Our target is a bacterial response regulatory domain, a kind of domain known from two-component signalling. The site is a helical face and the loops beside it, and the binder is a nanobody.

Target sequence: MPRVLIVDDNLMNLELVSFLLEADGIEVVSVPDAHSALRDIRSFQPELILMDIQLPDIDGLTLTRQLKADPSTRHMAVVAFTAYAMKGDEARMLEAGCDGYIAKPIEIGSFTKTIRNHLAKNRSHT

Starting nanobody: QVQLQESGGGLVQAGGSLRLSCTTSGLTGRKSLDSWFRQAPGEEREFVGAITKSGLFTDYADSVKGRFTISRDNAKNTFYLQMNSLKTEDTAVYYCAALVLPRGGRPGADEYWGQGTQVTVSS

Predicted structure:
Amino acid sequence: MPRVLIVDDNLMNLELVSFLLEADGIEVVSVPDAHSALRDIRSFQPELILMDIQLPDIDGLTLTRQLKADPSTRHMAVVAFTAYAMKGDEARMLEAGCDGYIAKPIEIGSFTKTIRNHLAKNRSHT
Amino acid sequence: QVQLQESGGGLVQAGGSLRLSCTTSGLTGRKSLDSWFRQAPGEEREFVGAITKSGLFTDYADSVKGRFTISRDNAKNTFYLQMNSLKTEDTAVYYCAALVLPRGGRPGADEYWGQGTQVTVSS
Repeated sequence: MPRVLIVDDNLMNLELVSFLLEADGIEVVSVPDAHSALRDIRSFQPELILMDIQLPDIDGLTLTRQLKADPSTRHMAVVAFTAYAMKGDEARMLEAGCDGYIAKPIEIGSFTKTIRNHLAKNRSHT
Repeated sequence: QVQLQESGGGLVQAGGSLRLSCTTSGLTGRKSLDSWFRQAPGEEREFVGAITKSGLFTDYADSVKGRFTISRDNAKNTFYLQMNSLKTEDTAVYYCAALVLPRGGRPGADEYWGQGTQVTVSS
């Protein structure tokens, strides 16, 4: 069963995203901030991290760079989860090492397929 | 046992409004995503919109955004579709549906459907 960690402090996003992934047979853990994410990454060992870029404690791109620099976590896919329309955001996400992005608000009809595509892509490079 | 039943369908003139209700049973304490779909004759069933159990998130098909609103009253085990500014192309059988997570956190979900209610929009 695939493991996905969600890093987002918005309860609306956590309820919906967790539901959609669980309904598709994905094991989910959600955390509200970067400190909780760092702790739970080690115990949960996610294959994919859905990373809110605007976290209350640490910039999500900074956390992404840390994860991609560390040999023990760099294999984890990181998909940015962000509000659309910030100028230059895609380039900054790619530079930080994000494997993709999903704009908020999500579209219910396509969300789980997008996550499954990233999971499949990540597994094919191992 | 999960059951869903639609009500409130009927005939309405273009530009008018109609409110559908979906009464549920067996969903108390269950995680679900509650949705409206519609099907016009000879067409595939089309997603209309969805609401989370908390009511904090809703989503809509582009064809109905700004005209349709989903809401819920969990005390009555009911969720609603408020349809405003109705067009003749909104004529369809409307279904409520629930995607429900199994008890005990097992993977996957079960899908439940109402029997449908007719909405006819005349010009």

Numbering runs sequentially along each chain, without an antibody scheme. On the target, the helix presents M12, E15, L16, F19, E22 and A23, with I108 in a nearby loop. Nothing here is measured in a lab: the structures are predicted, and each outcome is a model's judgement of the interface. Every trial alters the best design so far, which we call the template.

We begin with the nanobody substitutions L33S/A50D. L33, in CDR1, rests against the target's F19 and I108, while A50, in CDR2, only grazes I108. By the model, this variant is far less likely to bind, and it cannot be placed reliably. Trading a leucine for a small polar group and adding a charge probably both sit badly on a hydrophobic patch.

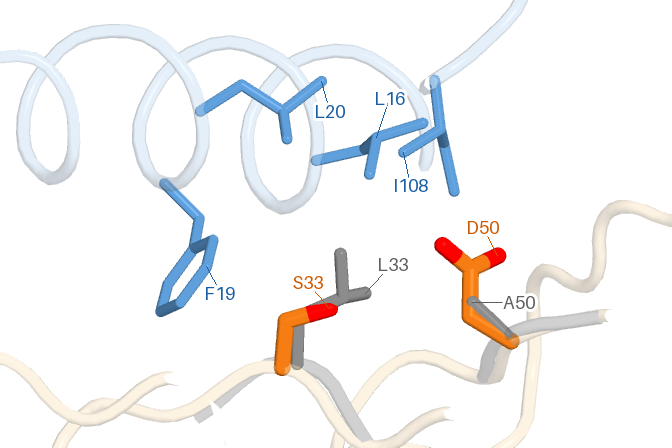
L33S/A50D laid onto the earlier pose near target F19 and I108, with old side chains gray, new ones orange and target residues blue. Each close-up shows one of several predicted models, with close polar atoms joined by dashes; a bond that most other predictions lack is treated as absent in the text.

Trial 2 is F57L/L101Y. F57 in CDR2 covers the target's M12, L16 and I108, and L101 in CDR3 meets F19, E22 and A23. We get a much poorer predicted binder with no dependable pose. Leucine may cover too little at 57, or tyrosine may crowd the helix at 101.

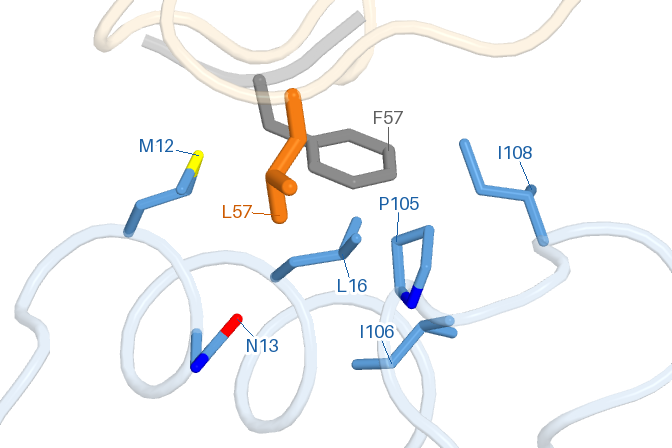
F57L beside target M12, L16 and I108.

Next comes L33Y/F57I/D59N, changing two hydrophobic contacts along with D59 of CDR2, which hydrogen-bonds to the backbone of target I108. Predicted binding falls sharply, and the docking is uncertain. All three old residues touch I108, so the fit around it may be disrupted.

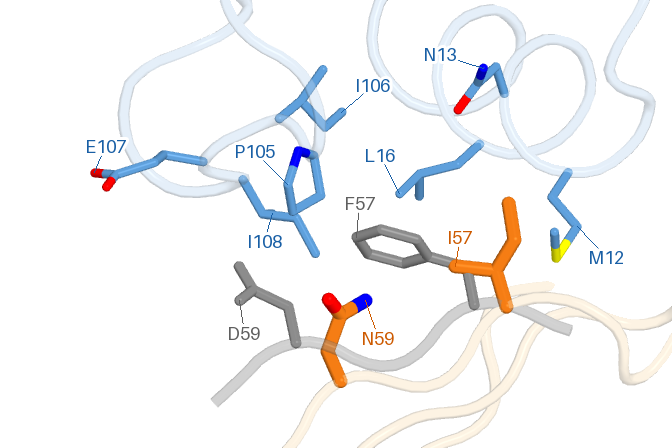
F57I/D59N near target L16, E107 and I108.

In trial 4, F57Y/L99N/L101W, we revisit F57 and L101 and include L99, a CDR3 residue lying on the target's F19. The model finds binding far less likely and settles on no pose. A polar asparagine or an oversized tryptophan could spoil the fit around F19, though we cannot separate the three substitutions.

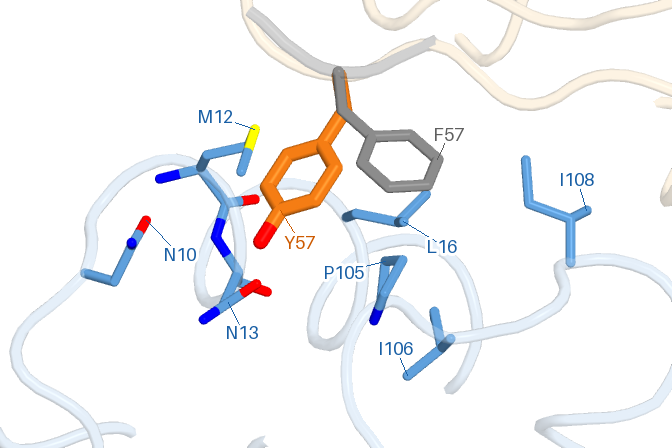
F57Y laid onto the earlier pose, near target M12, L16 and I108.

Now take K31F/T52H/G108N. K31 in CDR1 touches target F19 and forms a salt bridge with E22. T52 in CDR2 hydrogen-bonds to E15 and touches L16, and the nanobody's G108 in CDR3 skims E22, A23 and G25. This is a far poorer predicted binder, with no trustworthy placement. Phenylalanine cannot keep the salt bridge, and a side chain at 108 may lack room.

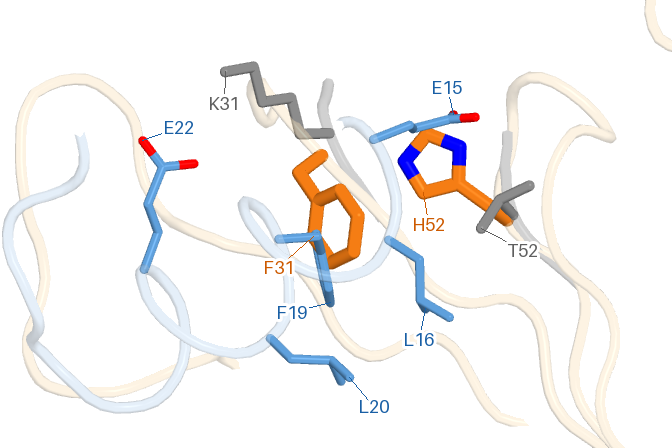
K31F/T52H laid onto the earlier pose, near target E15, F19 and E22.

Trial 6 is S32Y/T52Y, pairing S32, a CDR1 residue that brushes target F19, with T52 at E15 and L16. By the model, this design is more likely to bind, and it becomes the template. Y52 keeps a hydrogen bond to E15 and the contact with L16 while reaching F19. Y32 remains peripheral, so Y52 is the likelier contributor. Nearby, the nanobody's K53 gains a salt bridge with E15 and A50 closes on I108, although S54 gives up its bonds to E15 and F57 leaves I108.

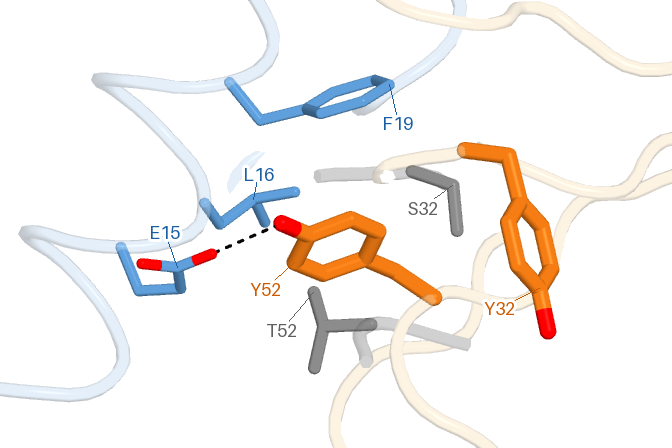
T52Y/S32Y beside target E15, L16 and F19.

From there we try K53R/L99M/L101I. K53 holds the salt bridge with target E15, L99 now rests on A23, and L101 spans F19, E22 and A23. The variant is a much poorer predicted binder. R53 makes no lasting contact and M99 only skims the helix, while I101 keeps the same partners. Losing the salt bridge and loosening position 99 plausibly explain the drop: keeping a charge need not keep its interaction.

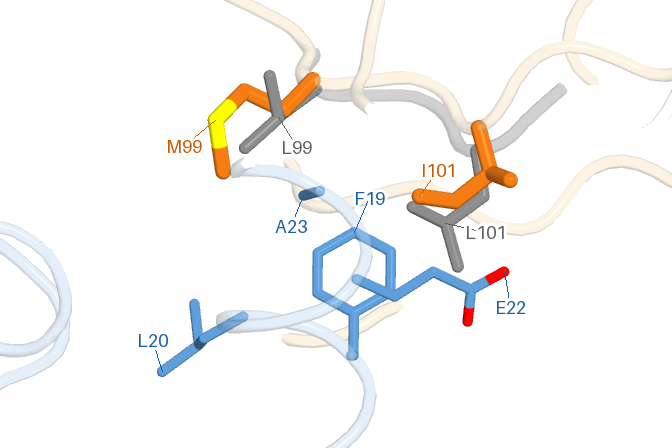
L101I/L99M beside target F19, E22 and A23.

Trial 8, Y32L/L56G/L99M, alters Y32 at the fringe of target F19, L56 of CDR2 on M12, and L99 on A23. Binding is far less likely by the model, which offers no reliable pose. Glycine removes the side chain covering M12 and makes the loop more flexible, and either could hurt.

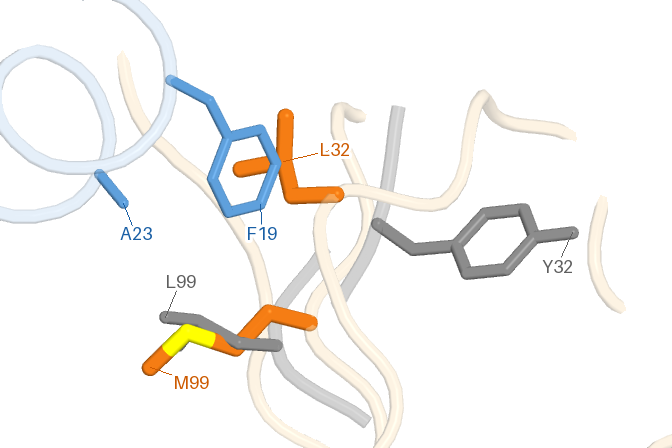
L99M/Y32L laid onto the earlier pose, near target F19 and A23.

With L33K/Y52I, we replace both residues whose side chains link target F19 to another part of the site: L33 to I108, and Y52 to E15 and L16. The result is a far poorer predicted binder that docks uncertainly. Lysine probably brings charge into a hydrophobic patch, and isoleucine has no hydroxyl to offer E15.

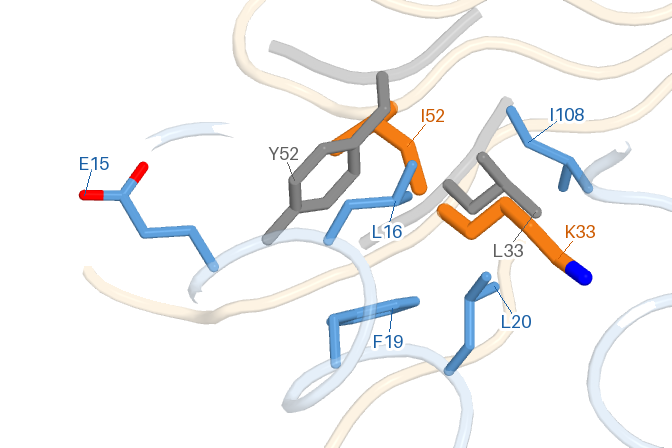
Y52I/L33K near target E15, F19 and I108.

Trial 10 is A50Y/D59V. A50 sits against target I108, while D59 touches E107 and hydrogen-bonds to the backbone of I108 and G109. The predicted chance of binding drops steeply, and no convincing pose emerges. Valine's side chain cannot make those bonds, and tyrosine may not fit where alanine does.

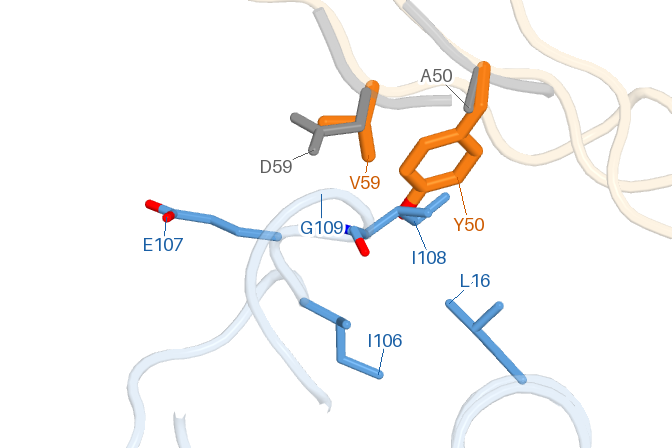
D59V/A50Y laid onto the earlier pose, near target E107, I108 and G109.

Then we have Y32Q/F57H/L101I, where Y32 grazes target F19, F57 lies over M12 and L16, and L101 meets F19, E22 and A23. This one is less likely to bind, by the model. Q32 and I101 keep the old contacts, as does H57, which adds a hydrogen bond to the M12 backbone. However, Y52 loses its bond to E15. That loss, or a more polar ring on hydrophobic residues, may outweigh the gain.

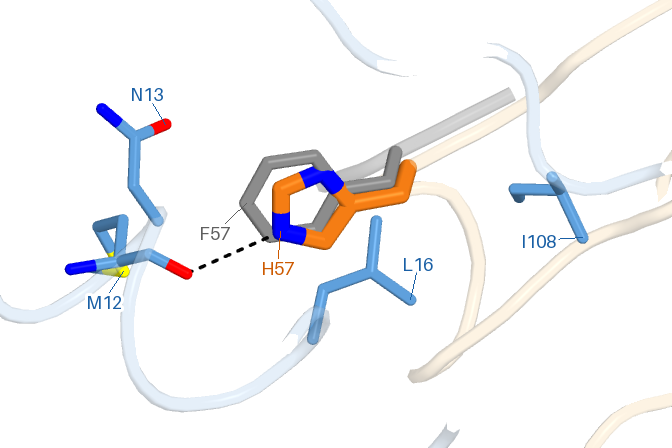
F57H beside target M12, L16 and I108.

Trial 12 is F57Y/P102L/P107V. F57 covers target M12 and L16. Of the two CDR3 prolines, P102 has no lasting contact and P107 touches M1. We obtain a better predicted binder and carry it forward as the template. Y57 extends to I108, V107 adds E22, G25 and I26, and L102 stays clear of the target. Broader coverage at both ends of the site is a plausible reason, though no substitution is tested alone. F57Y also appeared in trial 4, which suggests its companions caused the trouble there.

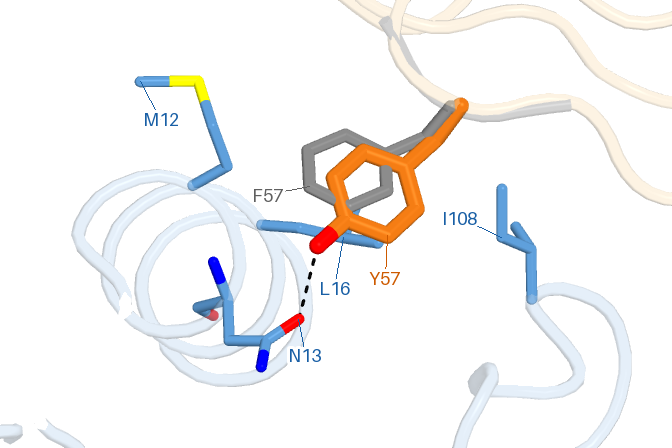
F57Y beside target M12, L16 and I108.

Next, Y32S/Y52T/V107P restores three starting residues, replacing Y32 near target F19, Y52 on E15, L16 and F19, and V107 at the end of the helix. The model rates it less likely to bind. T52 neither reaches F19 nor bonds to E15, and P107 exchanges E22 for E27. S54 regains a bond to E15, but the K53 salt bridge goes, as do the contacts of A50 with I108 and framework F47 with G109. Y52 may therefore help seat its neighbours too.

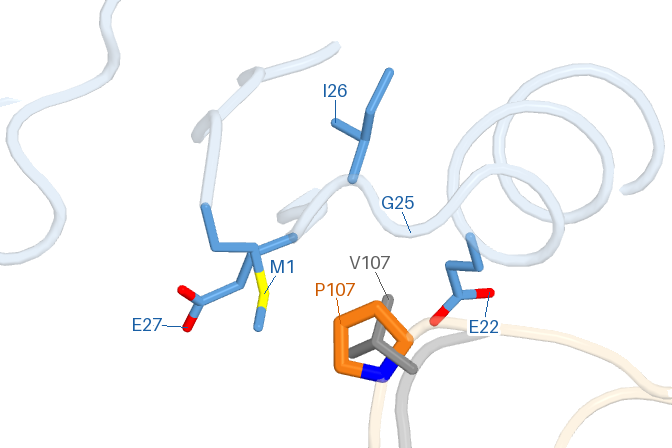
V107P beside target M1, E22, G25, I26 and E27.

Trial 14, Y52H/L99I, changes that same tyrosine and the leucine on target A23. Here the design is a much poorer predicted binder. H52 touches only E15, the K53 salt bridge disappears, and I99 moves to F19. The shorter ring apparently cannot span the helix as tyrosine does, although I99 may share the blame.

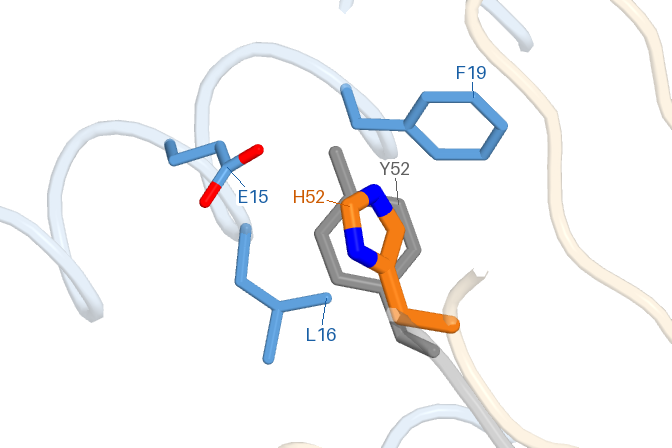
Y52H beside target E15, L16 and F19.

Trial 15 is Y57R/D59S/L99Q. Y57 covers target M12, L16 and I108, D59 bonds to the I108 backbone, and L99 rests on A23. By the model, binding becomes far less likely, with no secure placement. Two hydrophobic contacts turn charged or polar, and serine may be too short to replace aspartate.

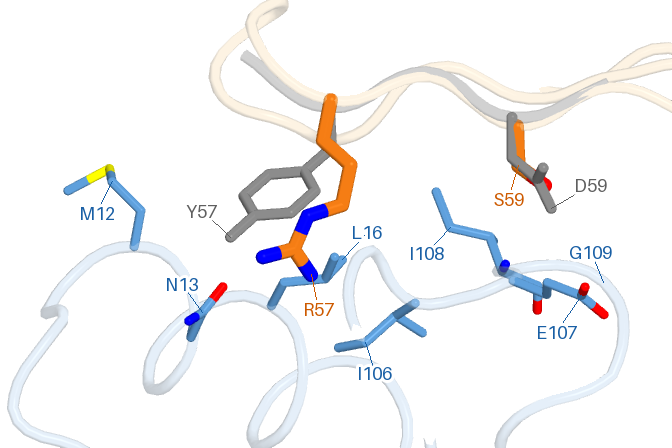
Y57R/D59S laid onto the earlier pose, near target M12, L16 and I108.

The best design overall is thus the template from trial 12, carrying S32Y/T52Y/F57Y/P102L/P107V. It is a far better predicted binder than the start, although its modelled interface is only moderately confident.

Final nanobody: QVQLQESGGGLVQAGGSLRLSCTTSGLTGRKYLDSWFRQAPGEEREFVGAIYKSGLYTDYADSVKGRFTISRDNAKNTFYLQMNSLKTEDTAVYYCAALVLLRGGRVGADEYWGQGTQVTVSS

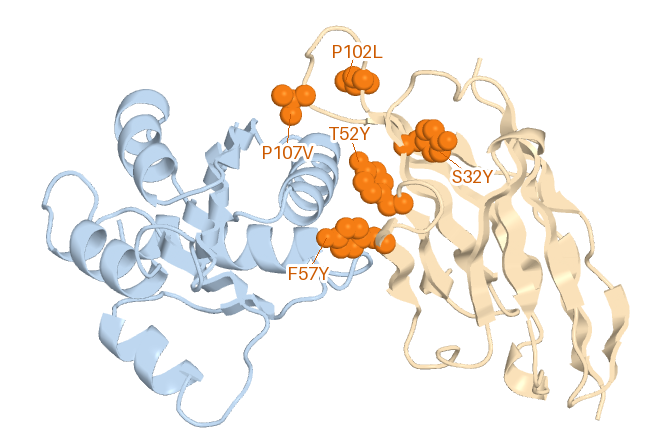
The final complex, with the target pale blue, the nanobody pale orange and side chains that differ from the start as orange spheres.

So what does this target want? The predictions favor hydrophobic cover over its M12, L16, F19, A23 and I108, supplied by nanobody leucines at 33, 56, 99 and 101, a small alanine at 50, and tyrosines at 52 and 57. They favor polar partners in particular places: Y52 and K53 for target E15, and D59 for the I108 backbone. In CDR3, V107 covers the end of the helix, and G108 bonds to target E22 backbone to backbone.

The predictions disfavor designs that put charged or polar groups on the hydrophobic patch, shorten the side chain at 52, add bulk at 50 or 101, or replace D59 or L99. Because every trial combines substitutions, these preferences are inferences from groups of changes, and real binding remains untested.